# Mutating a minibinder against 2'-5' RNA ligase

The target is the 2'-5' RNA ligase of Frondihabitans sp. PAMC 28766.

Target sequence: MDEGRLLTVNATPEEVPAVVSRDLWPVHVTILGNFRVEGALEDVVADYVASLAKHTEAFTMRLGPRAQFGSDLTIPVLLAEHSMFHEMHELLSGEVTRLPGFDACEPSHWASGYRPHATLGSAVDIDDKDMLAIKWLTLASLTGNRAQRLRSIELL

Starting binder: DEEKLKKYKKFFKKTKKEMKDADPKLAYKYFRLYLKFRRVVKKKGENSVEEAEKLIRELRELLEEFKKKEKQ

A model of the two together, with the target as the first chain:
């Protein structure tokens, strides 16, 4: 079984471009951090994401407060604590972690360590207390500084 | 009938544990049924118990399919 691509699952207000530089990535909240599964199972992950999206209503939530993430606490983020993010993470991670070849890049940020947030960056003009409408789920692959949309589904 | 919906939720959770070793296709069928059940409970419609009972019947059929494959 061939090793798969580096994957991530994100929730967004708009459909993300099919290919985008990671520093131009639109505002998003990560649902599943960077991970791999065996390559033959990437379509199964896409099916799980699509099914979740087709059964989840779009919602709006308030960003904040500010925090810093990463091993050196140097990555500025806005916390996005909303029960729907935790629920989506729990539902998807419960299935994805069981797939052959599953490997999370930062396993301490999964399950009880999951902290939904939006990353602050030059391409993203958001701030504390901004409202974010969550309307899409996207499965993307990551190669270097590029993100490729593999599957994107609008919420109900 | 909130008590019935709580029992059905417990049955979904028990079935997931019984099917922990299911192949990906069976696991995916369970996932879809659970998502449908979650929406039925969340909407709290007048027909929620009847809709949930239909999903419970589908879940029982799925569990039987899993058990049959285990014996093979």
């Amino acid at each position: 079984m061939d090793e798969g691509r580096l994957l991530t699952v994100n929730a967004t207000p708009e459909e993300v471009p099919a290919v985008v530089s990671r520093d131009l990535w639109p505002v998003h909240v990560t649902i599943l951090g960077n991970f791999r599964v065996e390559g033959a199972l990437e379509d199964v992950v896409a099916d799980y994401v699509a099914s979740l999206a087709k059964h989840t209503e779009a919602f709006t939530m308030r960003l904040g407060p500010r925090a810093q993430f990463g091993s050196d606490l140097t990555i500025p983020v806005l916390l996005a604590e909303h029960s729907m993010f935790h629920e989506m993470h729990e539902l998807l991670s419960g299935e994805v972690t069981r797939l052959p070849g599953f490997d999370a890049c930062e396993p301490s940020h999964w399950a009880s360590g999951y902290r939904p947030h939006a990353t602050l960056g030059s391409a993203v003009d958001i701030d504390d207390k901004d409202m974010l409408a969550i309307k899409w789920l996207t499965l993307a692959s990551l190669t270097g500084n590029r993100a490729q949309r593999l599957r994107s589904i609008e919420l109900l | 009938d909130e008590e019935k919906l709580k029992k059905y939720k417990k049955f979904f959770k028990k079935t997931k544990k019984e099917m922990k070793d299911a192949d990906p296709k069976l696991a995916y069928k369970y996932f879809r049924l659970y998502l449908k059940f979650r929406r039925v409970v969340k909407k709290k419609g007048e027909n929620s118990v009847e809709e949930a009972e239909k999903l419970i019947r589908e879940l029982r059929e799925l569990l039987e399919e899993f058990k049959k494959k285990e014996k093979q």

All structures and binding outcomes here are computed predictions, untested by experiment.

## A27L/R38V

Problem: What's the likely effect of the binder mutations A27L/R38V?

Solution: A predicted loss in binding, so the starting design remains the parent. Binder A27 only grazes the target, whereas R38 forms a salt bridge with target E87 and rests against L91. Valine cannot keep that bridge, though the candidate has no reliable docked structure to confirm the cause.

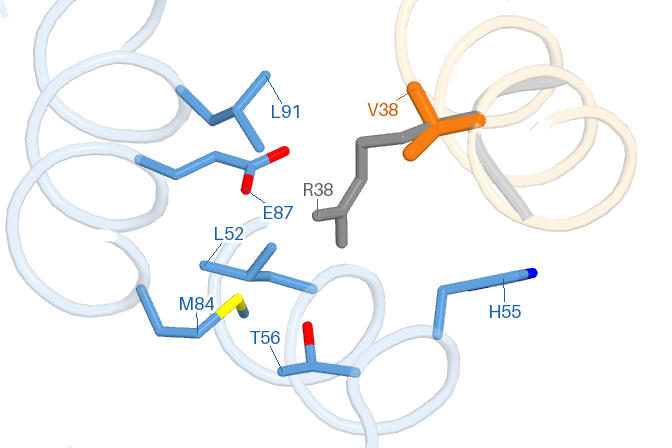
R38V overlaid on the parent's pose, with the old side chain gray, the new one orange, and target residues, including E87 and L91, blue. These views use one predicted model apiece and draw its polar contacts as dashes; a bond that most other predictions lack is treated as absent in the text.

## K16L/A27V

Problem: Could K16L/A27V cost the binder some of its grip?

Solution: Yes, the predicted grip loosens. Leucine removes the charge that pairs binder K16 with target E95, while valine adds nonpolar bulk near the same glutamate. Either might hurt, but the candidate's placement is uncertain.

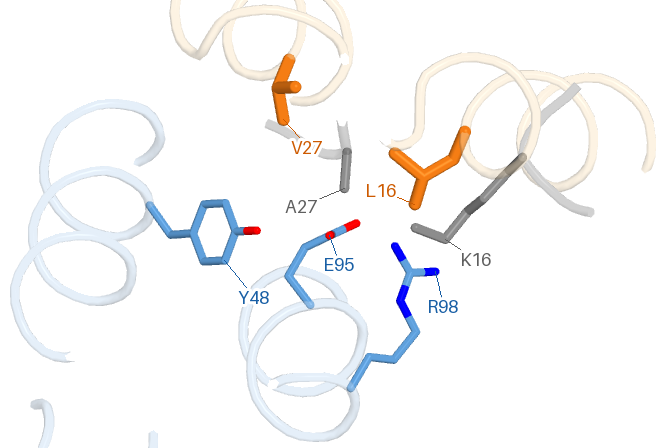
K16L/A27V with target Y48, E95 and R98.

## F31L/L35Y/R38N

Problem: Would one anticipate weaker binding from F31L/L35Y/R38N than from the parent?

Solution: Yes, weaker binding is expected. In the parent, F31 nestles against target Y48, S51, L91 and E95, and binder L35 against target S51, L52 and H55. Reshaping both while removing R38's charge probably disturbs too much, and no dependable complex emerges.

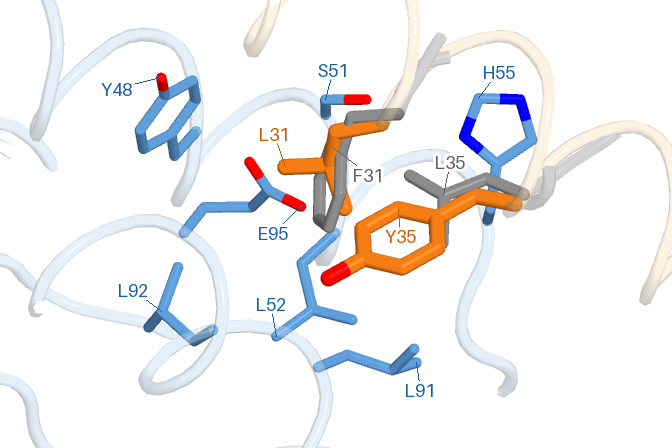
F31L/L35Y among target Y48, L52, H55 and L91.

## P24Y/F31K/R32H

Problem: Should P24Y/F31K/R32H go into the affinity-maturation round?

Solution: No, it is predicted to undermine binding. Binder P24 and R32 make only glancing contact in the parent, so suspicion falls on replacing the well-packed F31 ring with a charge. Without a trustworthy pose, that remains an inference.

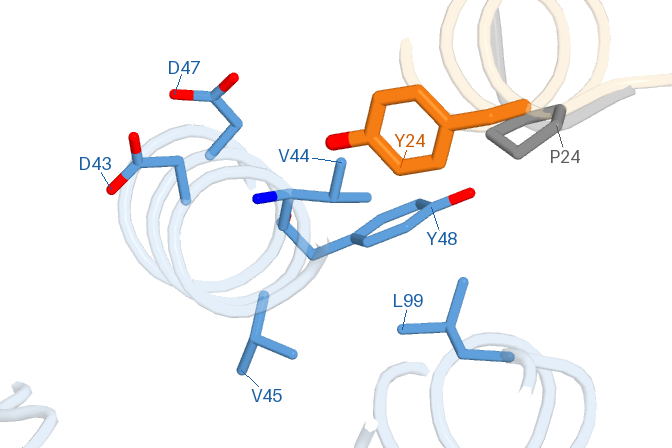
P24Y overlaid on the parent's pose, near target V44, Y48 and L99.

## K20V/A27I

Problem: Is it correct to say that K20V/A27I outperforms the parent?

Solution: No, it is predicted to underperform. Binder K20 has a backbone hydrogen bond with target R98, whose fate is unclear because the candidate docks unconvincingly. Isoleucine at binder position 27 may be a poor neighbour for the target's charged E95.

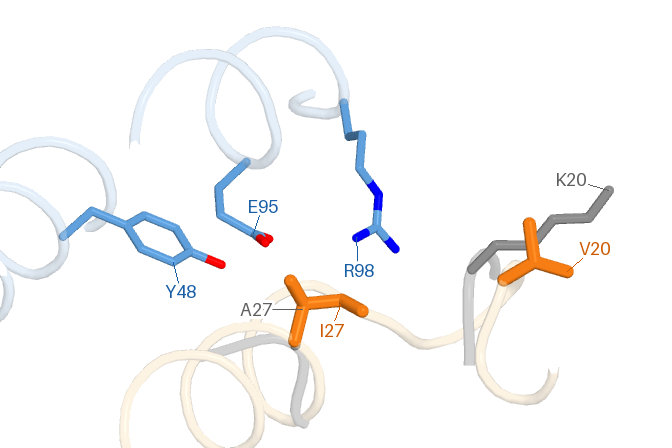
K20V/A27I overlaid on the parent's pose, beside target Y48, E95 and R98.

## K16R/K20Y/Y34E

Problem: Suppose someone swaps in K16R/K20Y/Y34E. Is that an upgrade for binding?

Solution: No, it is a predicted downgrade. K16R conserves the charge facing target E95, but Y34E puts an acid where a ring leans on target L91. That mismatch is a plausible cause, though the binding mode is unresolved and no mutation is tested alone.

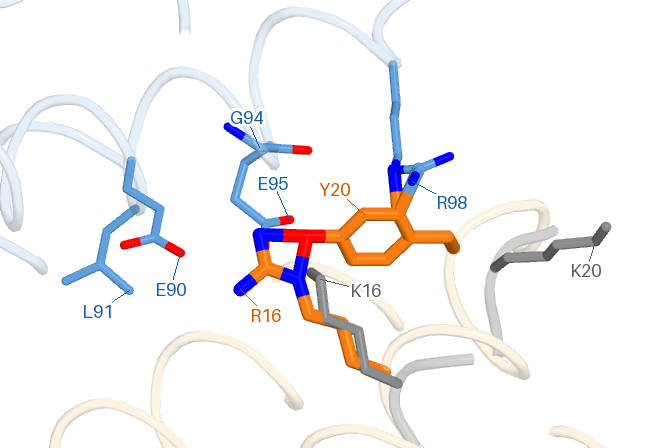
K16R/K20Y near target G94, E95 and R98.

## Y28M/K42R

Problem: What's the likely effect of Y28M/K42R?

Solution: A large predicted gain, and this candidate becomes the parent. Binder K42 merely brushes target M84, whereas arginine, with its broad charged tip, forms salt bridges to target E57 and E87. Binder M28 keeps tyrosine's packing against target D47 and Y48 but gives up the hydrogen bond to S51, which binder R32 now supplies. Either mutation, or both, may drive the gain.

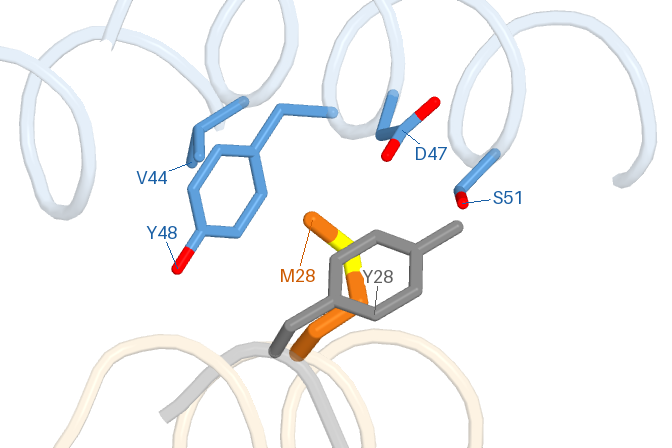
Y28M beside target V44, D47, Y48 and S51.

## D21M/L35K

Problem: Could D21M/L35K weaken the binder's grip?

Solution: Yes, the modelled grip loosens sharply. Binder D21 hardly meets the target, but L35 covers target S51, L52 and H55. Burying a lysine there is probably costly, although no credible docked arrangement is available to show it.

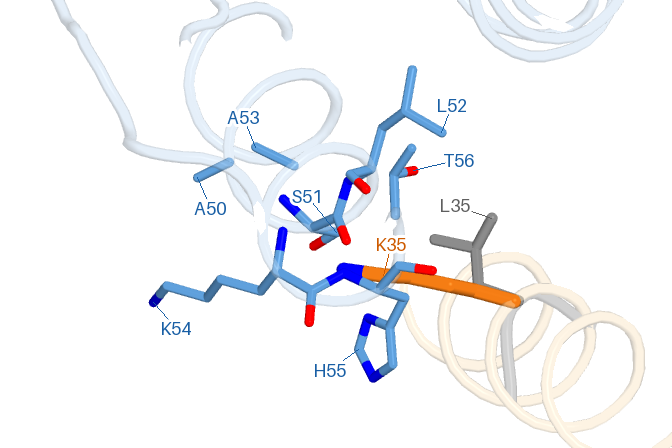
L35K overlaid on the parent's pose, facing target S51, L52 and H55.

## F31H/R38K

Problem: Would one expect F31H/R38K to bind less well than the parent?

Solution: Yes, far weaker binding is expected. Histidine is smaller and more polar than binder F31, which sits among target Y48, L52 and L91. Lysine keeps R38's charge but may meet target E87 less effectively. The candidate's pose is too uncertain to separate these explanations.

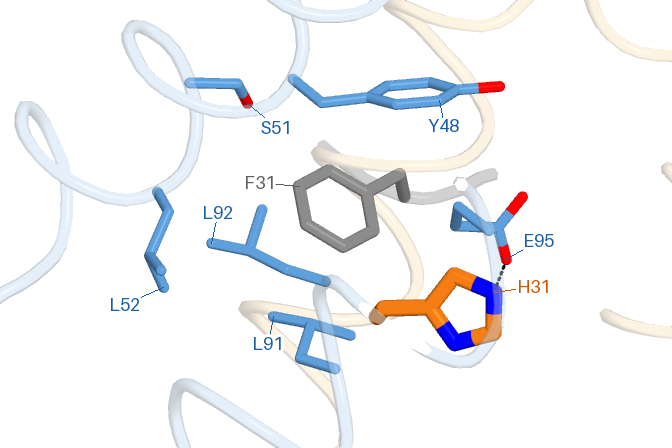
F31H among target Y48, L52, L91 and E95.

## R32Q/R38Y/R42Y

Problem: Does R32Q/R38Y/R42Y belong in the affinity-maturation round?

Solution: No, it severely undermines predicted binding. Binder Q32 still hydrogen-bonds to target S51, and Y38 still lies against target E87, but Y42 makes no lasting contact. The salt bridges from positions 38 and 42 vanish, suggesting that this acidic patch needs positive partners.

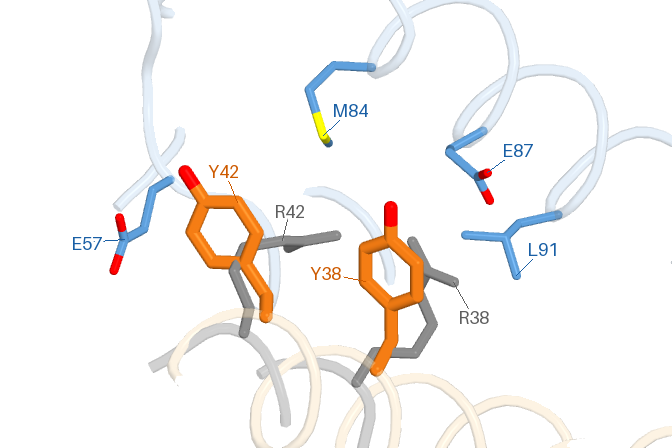
R38Y/R42Y with target E57, M84, E87 and L91.

## K20E/A27R

Problem: Is it fair to say that K20E/A27R outperforms the parent?

Solution: Yes, it is predicted to bind better and becomes the parent. Binder E20 keeps the backbone hydrogen bond with target R98 and adds a salt bridge to it. Where alanine scarcely reaches, binder R27 pairs with target E95 and lies along R98 despite their like charges. The new pairings apparently outweigh the loss of binder K16's bridge to E95.

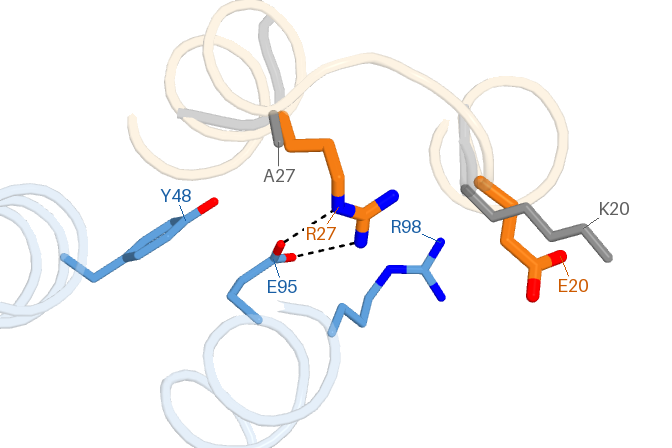
K20E/A27R beside target Y48, E95 and R98.

## K36N/R42Y

Problem: Suppose K36N/R42Y is swapped in. Would that be an upgrade?

Solution: No, a computed downgrade. Binder position 36 trades packing on target H55 for a hydrogen bond, while position 42 loses its salt bridge to target E87. Extra packing elsewhere, including binder F31 on target L52, seems insufficient to compensate.

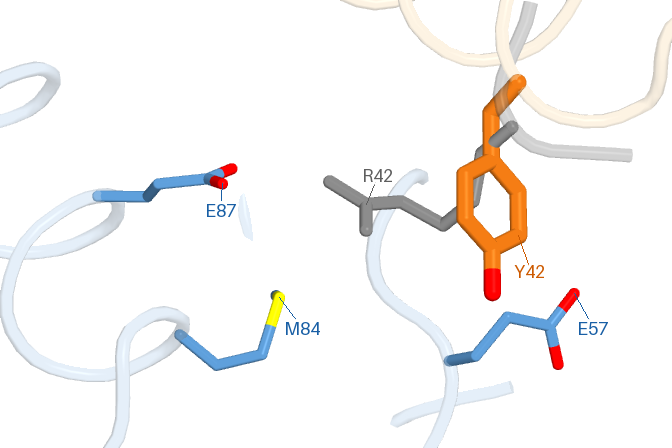
R42Y near target E57, M84 and E87.

## F31M/R42Y

Problem: What is F31M/R42Y likely to do?

Solution: It brings a large predicted loss. Binder M31 retains target Y48 but loses the ring's contacts with S51, L91 and E95, and R42Y again breaks the bridge to target E87. The drop exceeds that of K36N/R42Y, which suggests that methionine fills this site poorly.

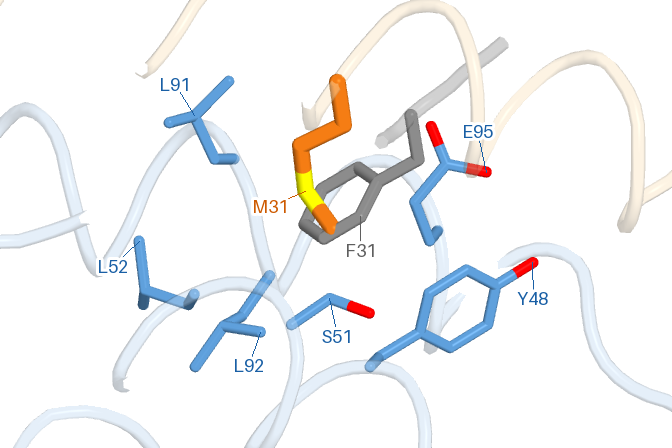
F31M among target Y48, S51, L91 and E95.

## K16N/F31V/L35S

Problem: Could K16N/F31V/L35S cost the binder some of its hold?

Solution: Yes, the predicted hold is much weaker. Binder position 16 is marginal before and after, but V31 no longer reaches target S51, and S35 keeps only target H55. Binder R32 also loses its hydrogen bond to target S51. The smaller side chains probably leave the central patch underfilled.

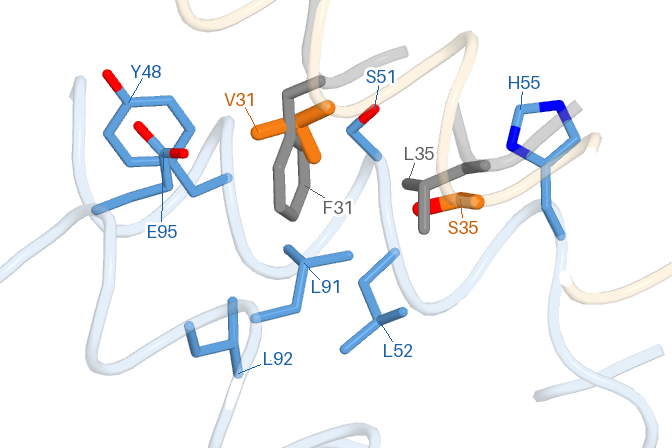
F31V/L35S facing target Y48, S51, L52, H55 and L91.

## R27L/L35Q

Problem: Would one anticipate R27L/L35Q binding less well than the parent?

Solution: Yes, much weaker binding is predicted. Leucine cannot reproduce binder R27's salt bridge to target E95, and glutamine brings a polar amide to the contact with target L52. Both are plausible liabilities, but the candidate settles into no clear pose.

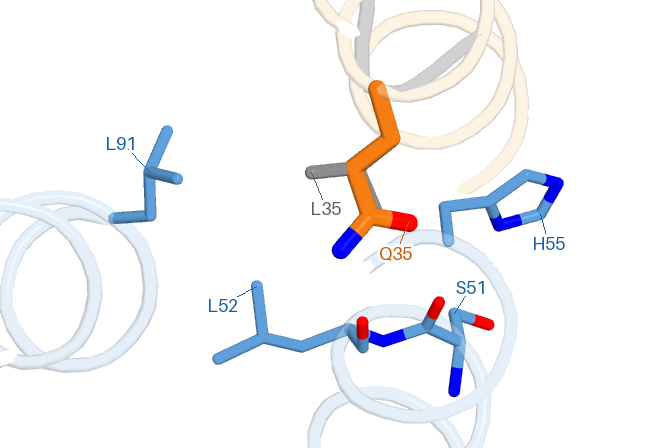
L35Q overlaid on the parent's pose, near target S51, L52, H55 and L91.

## D21E/R38Y

Problem: Should D21E/R38Y be taken into affinity maturation?

Solution: No, it lowers predicted binding. Binder position 21 gives up only a faint touch on target R98. Binder Y38 rests on target E87 but lacks arginine's salt bridge and its contact with L91, which is the likelier cause.

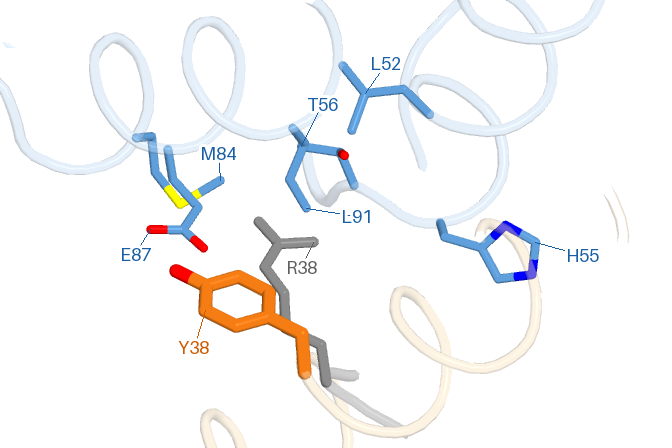
R38Y beside target H55, M84, E87 and L91.

## K16R/M28L/F66Y

Problem: Is it correct to say that K16R/M28L/F66Y outperforms the parent?

Solution: Yes, predicted binding improves, and the mutations are kept. Unlike the parent's lysine, binder R16 forms a salt bridge with target E95 and a hydrogen bond to the G94 backbone. Binder L28 preserves the packing against target D47 and Y48 and adds a backbone hydrogen bond with Y48. Position 66 has no steady target contact either way, so the other mutations more plausibly explain the gain.

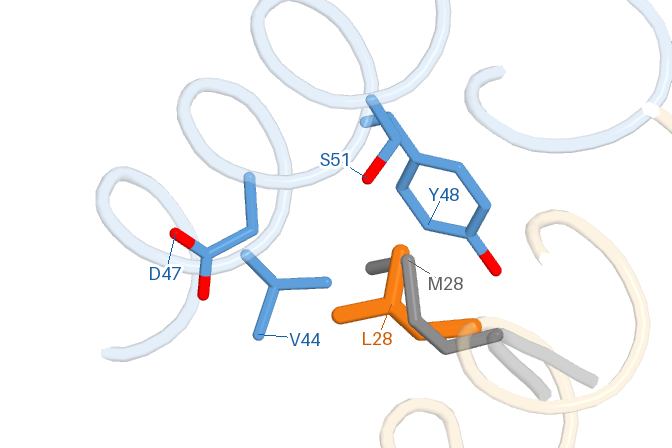
M28L beside target V44, D47, Y48 and S51.

## What the target wants from a binder

The best design carries K16R/K20E/A27R/Y28L/K42R/F66Y. It has a confidently modelled interface and is predicted to bind far better than the start.

Final binder: DEEKLKKYKKFFKKTRKEMEDADPKLRLKYFRLYLKFRRVVRKKGENSVEEAEKLIRELRELLEEYKKKEKQ

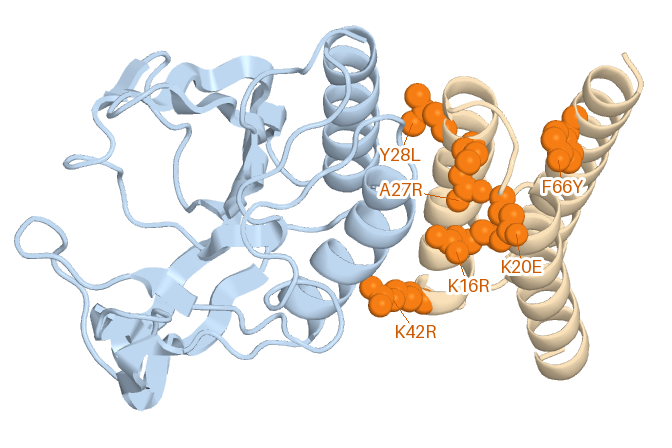
The final complex, with the target pale blue, the binder pale orange, and side chains that differ from the start as orange spheres.

The predictions favor a hydrophobic centre on the binder's second helix. Phenylalanine at 31 and leucine at 35 together cover target Y48, S51, L52, H55 and L91. Beside them, binder L28 meets target D47 and Y48, Y34 rests on target L91, and R32 hydrogen-bonds to target S51.

On either side, the predictions favor arginines facing acids: binder positions 38 and 42 for target E87, and 16 and 27 for target E95. Context matters, since K16R also appears in a losing candidate.

They argue against shrinking the side chains at 31 and 35 or making them polar, removing the charge at 38 or 42, and placing branched hydrophobic residues at 27. Every candidate combines mutations, so these preferences are inferred from recurring patterns rather than isolated effects.